# A minibinder against a SUF system NifU family protein

The target was a SUF system NifU family Fe-S cluster assembly protein from the Terrabacteria group, possibly a single domain of it.

Target sequence: MGLEKLNNLYRDLLLDYANHPKHAKLLPDASRELTLHNTTCGDSLHLTAVIKDQTIAQIGYQAAGCTISQASASIMSEAVLGKKTSEAQRMTLAFSKMTLGEELSPQEQDLLGDATLLSGVAQFPARIKCATMAWKAIYQLVEECQEDKHE

Starting design: MSERERAILRFVEEAIRKAKNISQMIRVIEFIAGLLGDEGLSEEIKRRLEELFEELMRRVYWRRRNR

Predicted structure:
Amino acid sequence: MGLEKLNNLYRDLLLDYANHPKHAKLLPDASRELTLHNTTCGDSLHLTAVIKDQTIAQIGYQAAGCTISQASASIMSEAVLGKKTSEAQRMTLAFSKMTLGEELSPQEQDLLGDATLLSGVAQFPARIKCATMAWKAIYQLVEECQEDKHE
Amino acid sequence: MSERERAILRFVEEAIRKAKNISQMIRVIEFIAGLLGDEGLSEEIKRRLEELFEELMRRVYWRRRNR
């Protein structure tokens, strides 16, 4: 009935994000990059970014793996582009709360936008790492940028 | 239809009117889906809610194509 159609909608939207990514291309002259592997799913992500004045000015990635990890990378890249690095870190913390099944405040829901499409992953522990890898990557990339400035 | 059920319908219709992006539309769809599973609601309100559900589903699919 309505629940079945709703579940189909979630799947269709996630597939659209995975199959029609806007930023699934490495940046050849990125100022920051890193690669993560998720041995649980066999997923991998190579993330490149240009960070300028504490802003994610450009973002690009290459992802391989399951549909959840691909959709998450696509969603993350659209969400953080043009944002301050501190905001991307707040987004990641809110995303982590969501994947652990915690309730989000209205402010956190607005912060995450379409990333909330992945909220159902909390019911499938084997998929949580698939969903969080891209967000861990951007958080770590921003964190390494900040550490370089302390030198 | 009861006064309570009319109030529920007005609330849903207002939420649909206020929804400006896919994420907000999906939350309204989720709310309607929950109401459709409520055996305490009349068949009359459920028919109206099903119509709103389908309309909003079509709107979300249209917005996806233009993402």

The 67-residue binder rested its second and third helices against the target. Helix 2 met target Leu6, Tyr10 and the stretch from Gln109 to Leu117, while helix 3 ran along target Lys5, Leu9, Asp12, Leu13 and Asp16. All structures and binding changes here were predicted by computer, not measured in the lab.

## The two contact helices

The first design changed serine 23 to histidine, where the serine had rested on target Gly113. This variant was predicted to bind better and became the running best. The histidine kept that contact and hydrogen-bonded to target Asp110, probably helped by its longer reach.

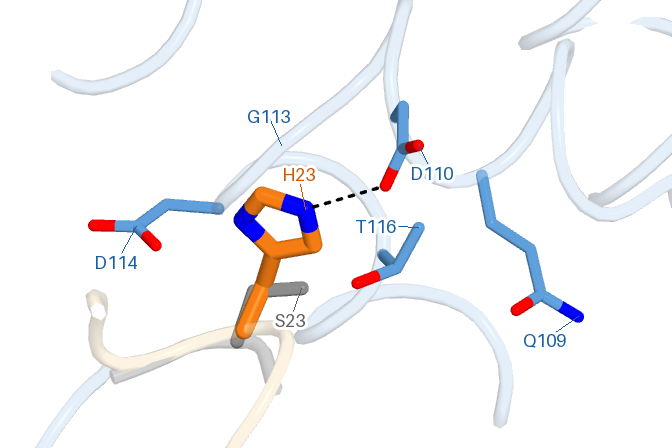
Serine 23 to histidine near target Asp110 and Gly113, with the old side chain gray, the new one orange and target residues blue. In every panel, a dashed line is a polar contact in that particular model; the text goes by what most predictions agree on, which may be fewer bonds.

Next came isoleucine 26 to leucine with tyrosine 61 to leucine. The isoleucine had grazed target Leu9, Tyr10, Leu13 and Leu117; the tyrosine had packed against Leu9 and hydrogen-bonded to Asp12. The pair was a setback for predicted binding. Binder Leu26 packed more closely, but Leu61 could not bond to Asp12, a loss that may have outweighed the packing.

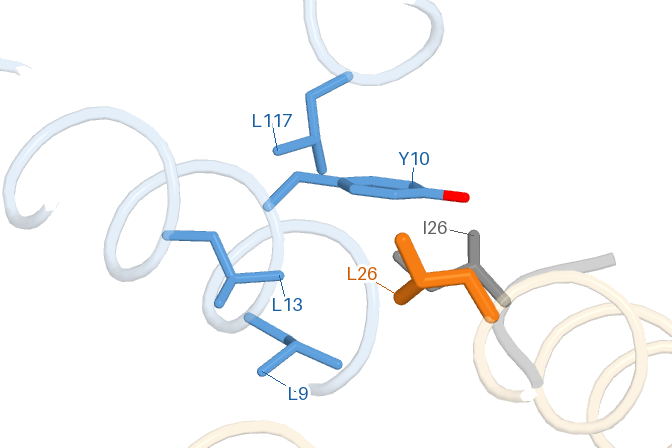
Isoleucine 26 to leucine among target Leu9, Tyr10, Leu13 and Leu117.

Glutamate 54 to histidine was combined with methionine 57 to glutamine. The glutamate had formed a salt bridge with target Lys5, and the methionine had lain against Lys5 and Leu9. Modelled association was strongly disfavored relative to the running best, and no reliable pose emerged. Removing the charge or making a greasy contact polar could each explain it.

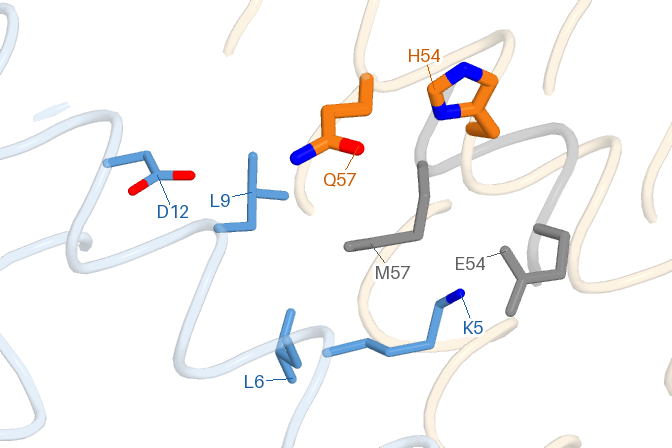
Glutamate 54 to histidine and methionine 57 to glutamine near target Lys5 and Leu9.

Isoleucine 22 to lysine replaced a residue that only brushed target Asp114. The variant was predicted to bind far worse and could not be placed confidently. So faint a contact does not explain this; the isoleucine may have supported the binder's own fold.

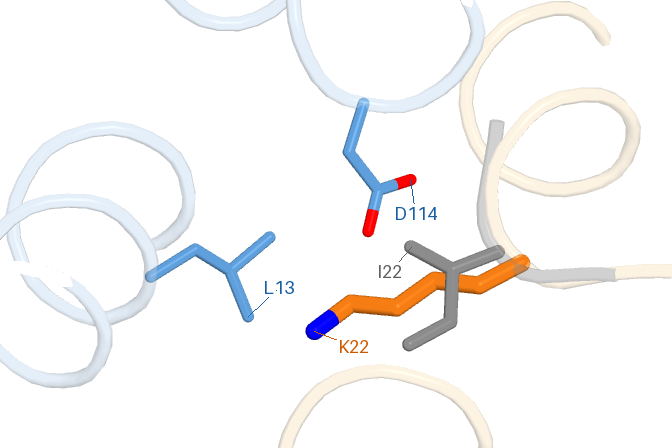
Isoleucine 22 to lysine, laid onto the earlier design's pose, near target Leu13 and Asp114.

Alanine 33 to proline altered a light contact with target Leu6. The swap set back computed binding. The proline packed against target Leu3, but binder His23 lost its bond to Asp110, perhaps because proline distorted helix 2.

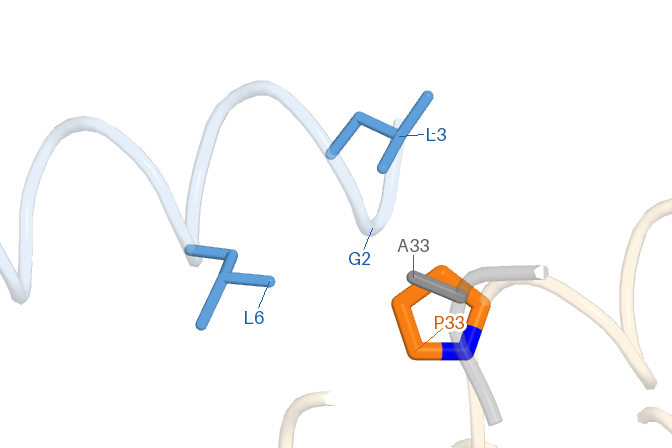
Alanine 33 to proline beside target Leu3 and Leu6.

Glutamate 54 to isoleucine came with arginine 67 to lysine. The glutamate had paired with target Lys5, and the terminal arginine with Asp16 and Glu78. Predicted association fell far below the running best, with no dependable pose. Both designs that removed the acid at binder position 54 had now fared badly, though each carried a second swap.

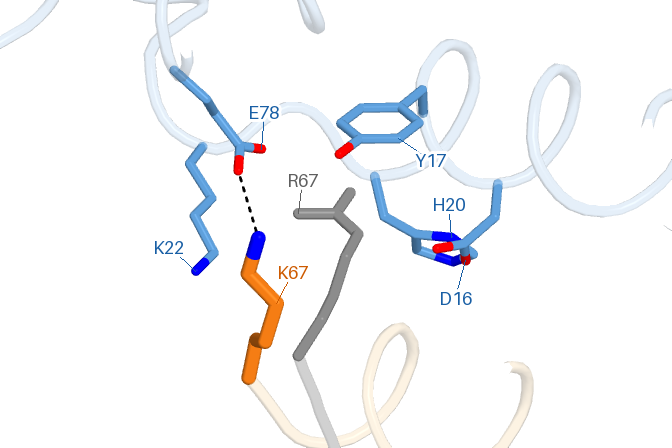
Arginine 67 to lysine near target Asp16, His20, Lys22 and Glu78.

Alanine 33 to valine and methionine 57 to isoleucine revisited the residues facing target Leu6 and Lys5/Leu9, respectively. This variant was expected to bind better, and both swaps were kept. The valine packed against target Leu3 and Leu6, and the isoleucine against Leu9. Branched hydrocarbon side chains plausibly suited this leucine-rich surface, though their separate contributions were unknown.

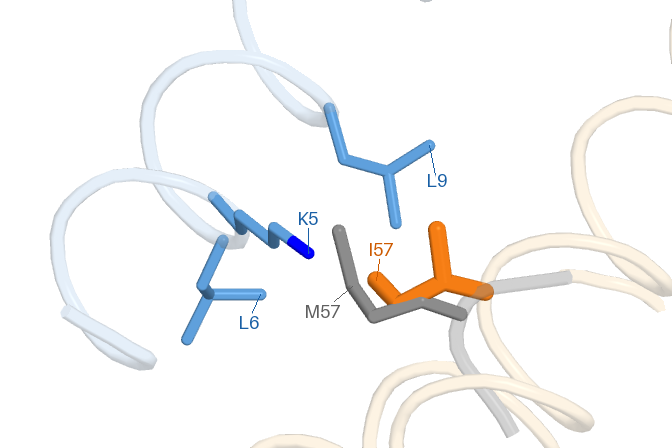
Methionine 57 to isoleucine near target Lys5, Leu6 and Leu9.

## The charged edges

Asparagine 21 to arginine was paired with glutamate 54 to aspartate. The asparagine, in a loop, had made no lasting target contact; the glutamate had bridged to target Lys5. Together they greatly improved predicted binding and entered the running best. The arginine hydrogen-bonded to the backbone of target Asp110, probably adding an anchor, while the aspartate preserved the salt bridge.

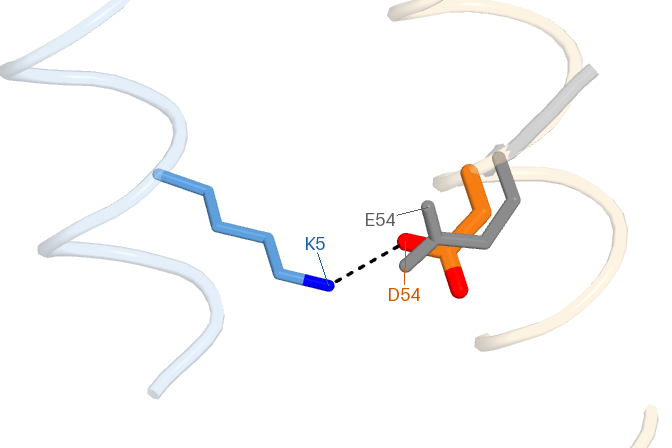
Glutamate 54 to aspartate opposite target Lys5.

Histidine 23 to arginine replaced a ring that lay against target Gln109, Asp110 and Gly113 and bonded to Asp110. Association was strongly disfavored in the model. The arginine retained only Gly113, while binder Arg21 lost its backbone bond and Arg27 let go of Gln109. The longer side chain apparently fitted poorly despite its complementary charge.

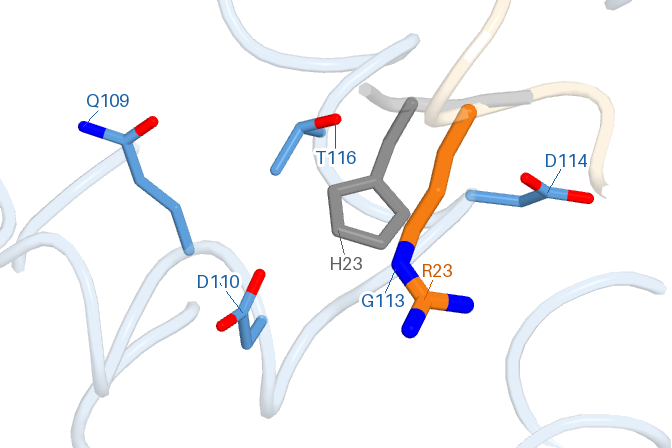
Histidine 23 to arginine near target Gln109, Asp110 and Gly113.

Arginine 21 to glutamate changed the residue bonded to the backbone of target Asp110. The variant was predicted to bind worse. Glutamate made no steady contact, probably because it cannot donate that hydrogen bond and carries the same charge as Asp110.

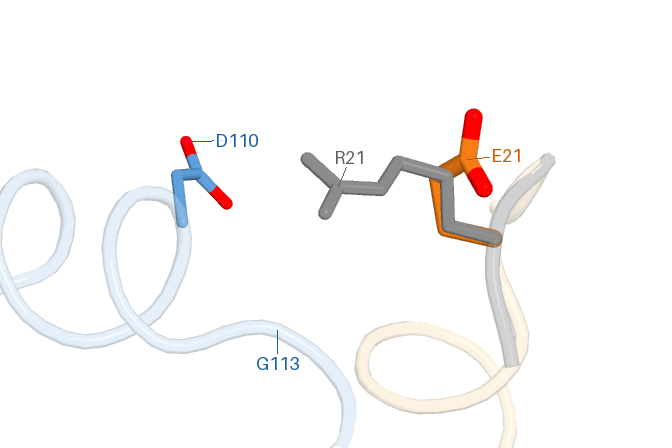
Arginine 21 to glutamate near target Asp110 and Gly113.

Tyrosine 61 to leucine returned, now with arginine 64 to lysine. The tyrosine had bonded to target Asp12; the arginine had packed along Leu13, Asp16 and Tyr17, forming a salt bridge with Asp16. The combination was a large setback for modelled binding. Both replacements kept some packing, but the hydrogen bond and salt bridge disappeared, suggesting that packing alone was insufficient.

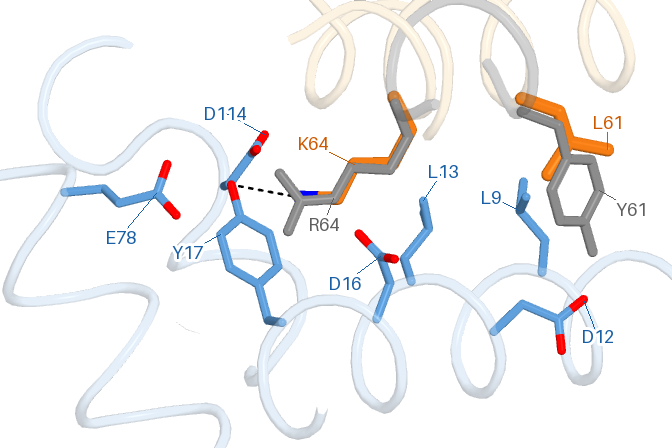
Tyrosine 61 to leucine and arginine 64 to lysine along target Leu9, Asp12, Leu13 and Asp16.

Aspartate 54 to glutamate accompanied arginine 67 to lysine. The aspartate had paired with target Lys5, and the arginine with Glu78, close to the like-charged Lys22. Predicted association was on par with the running best, which stayed unchanged. The glutamate kept the Lys5 bridge, and the lysine found target Tyr17, Asp114 and the Lys22 backbone. Either acid seemed adequate, hinting that isoleucine 54 had caused the earlier loss alongside this same lysine.

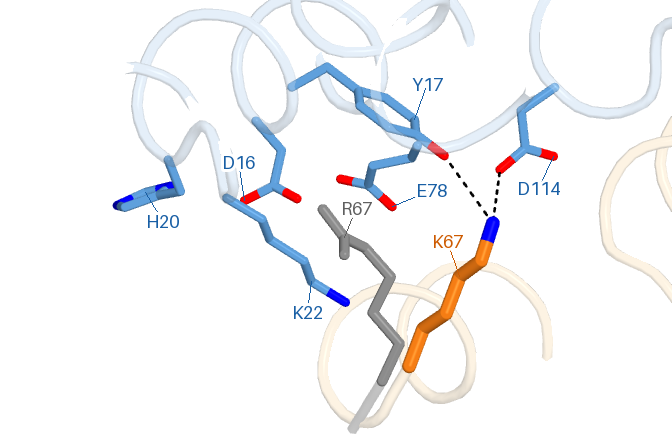
Arginine 67 to lysine near target Tyr17, Lys22, Glu78 and Asp114.

Histidine 23 to alanine and tyrosine 61 to arginine replaced the rings bonded to target Asp110 and Asp12, respectively. The variant was expected to bind far worse. The alanine touched Gly113 and bonded to Asp114 through its backbone, and the arginine formed a salt bridge with Asp12. These contacts apparently could not replace the rings, though either swap might have been responsible.

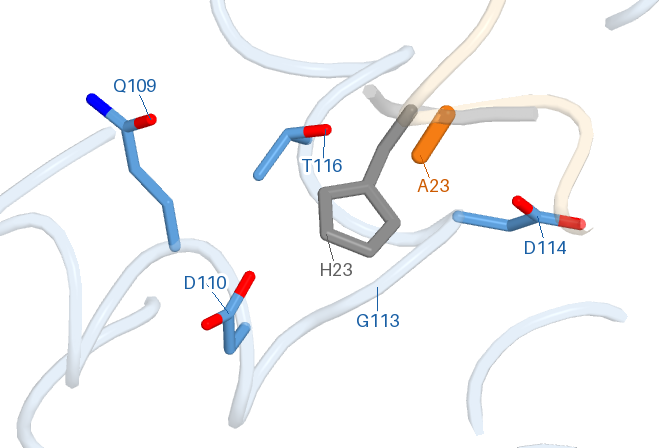
Histidine 23 to alanine near target Asp110, Gly113 and Asp114.

Arginine 67 to glutamine changed the terminal residue lying against target Lys22 and paired with Glu78. The swap was neutral for computed binding and was not kept. Glutamine merely skimmed Lys22 and Asp114. Losing attraction and repulsion together may have balanced out, or the tail contributed little.

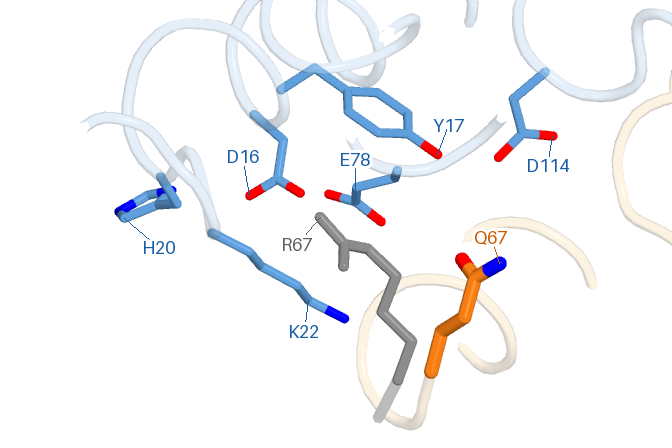
Arginine 67 to glutamine near target Lys22, Glu78 and Asp114.

Isoleucine 22 to leucine came with arginine 27 to glutamate. The isoleucine had brushed target Asp114, while the arginine had bonded to Gln109 and paired with Asp110. Modelled association was heavily disfavored against the running best. The leucine packed against Asp114, but the glutamate lost both polar interactions. Negative charge near this acidic patch was a plausible cause, although position 22 had already proved sensitive.

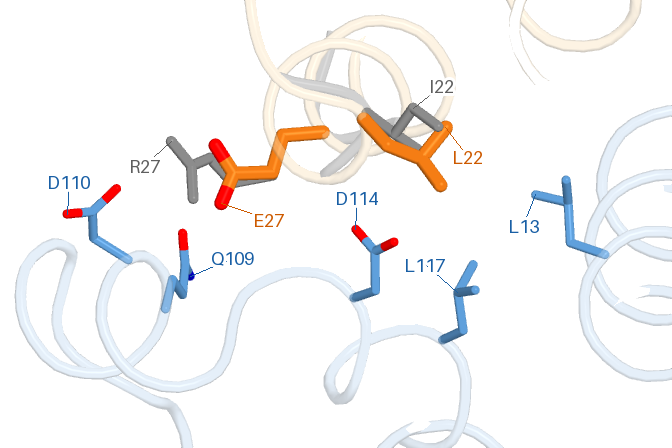
Isoleucine 22 to leucine and arginine 27 to glutamate near target Gln109, Asp110 and Asp114.

## Helix 3 along the target's first helix

Arginine 64 to glutamate reversed the charge paired with target Asp16. This variant was predicted to bind worse. The glutamate still packed against Leu13 and Asp16, but sat close to the negative charges of both Asp16 and Asp114, probably turning attraction into repulsion.

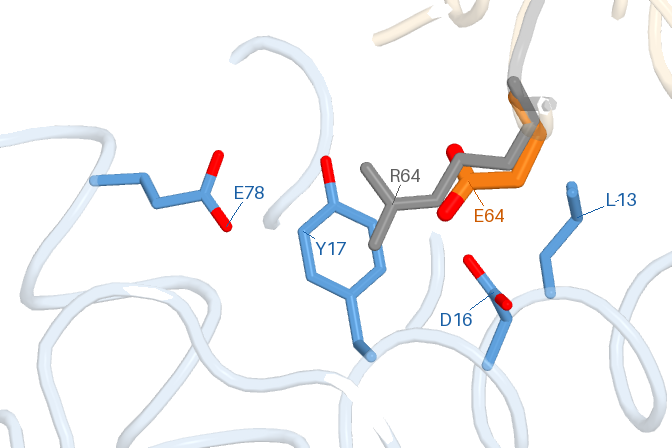
Arginine 64 to glutamate near target Leu13, Asp16 and Tyr17.

Phenylalanine 53 to leucine replaced a ring resting on target Gly2 and Lys5. The swap improved predicted binding and was kept. The leucine hardly reached either residue, but binder Val33 now met Gly2 and Ile57 met Lys5. Binder Arg27 also left Gln109 and Asp110 to bond with Tyr10. The smaller side chain may have let the helices settle differently.

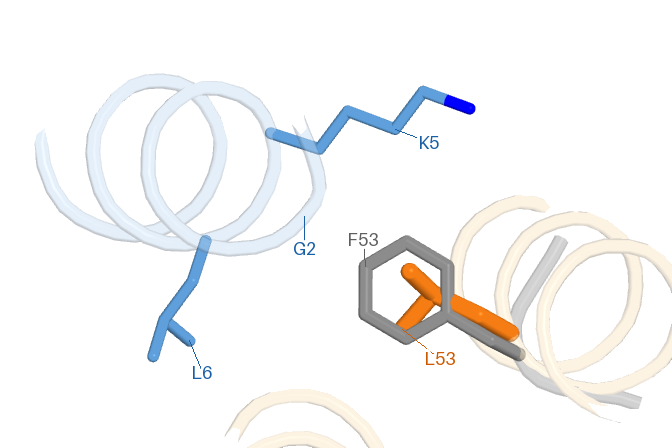
Phenylalanine 53 to leucine near target Gly2, Lys5 and Leu6.

## The final design

That design was the best overall, with a confidently modelled interface and far better predicted binding than the start. It carried the new residues Arg21, His23, Val33, Leu53, Asp54 and Ile57.

Final sequence: MSERERAILRFVEEAIRKAKRIHQMIRVIEFIVGLLGDEGLSEEIKRRLEELLDELIRRVYWRRRNR

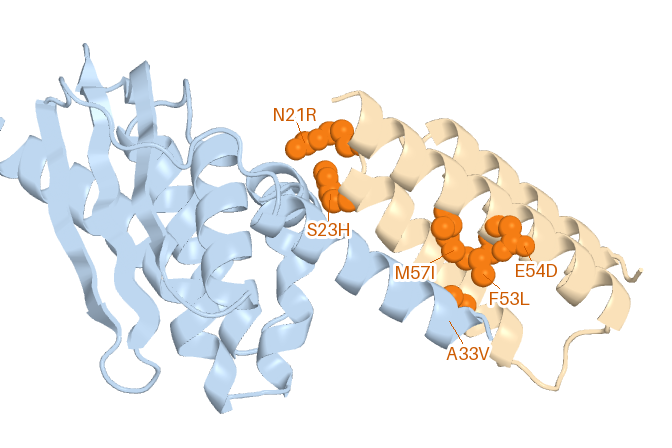
The final complex, with the target pale blue, the binder pale orange and side chains that differ from the start as orange spheres.

## What the target wants from a binder

The predictions favored a hydrophobic center over target Leu3, Leu6, Leu9, Tyr10, Leu13 and Leu117, supplied by binder Ile26, Val33, Ile57 and Val60, with leucine preferred to phenylalanine at 53. Around it they favored matched polar partners: Arg21 and His23 for target Asp110, an acid at 54 for Lys5, Tyr61 for Asp12 and Arg64 for Asp16. Binder Glu30 and Arg27 bonded to target Tyr10, and position 67 appeared tolerant.

The predictions argued against glutamate at binder positions 21 and 64, lysine at 22, arginine at 23 and proline at 33. On the weaker evidence of paired swaps, they also discouraged an acid at 27, glutamine at 57, and giving up the acid at 54 or the tyrosine at 61.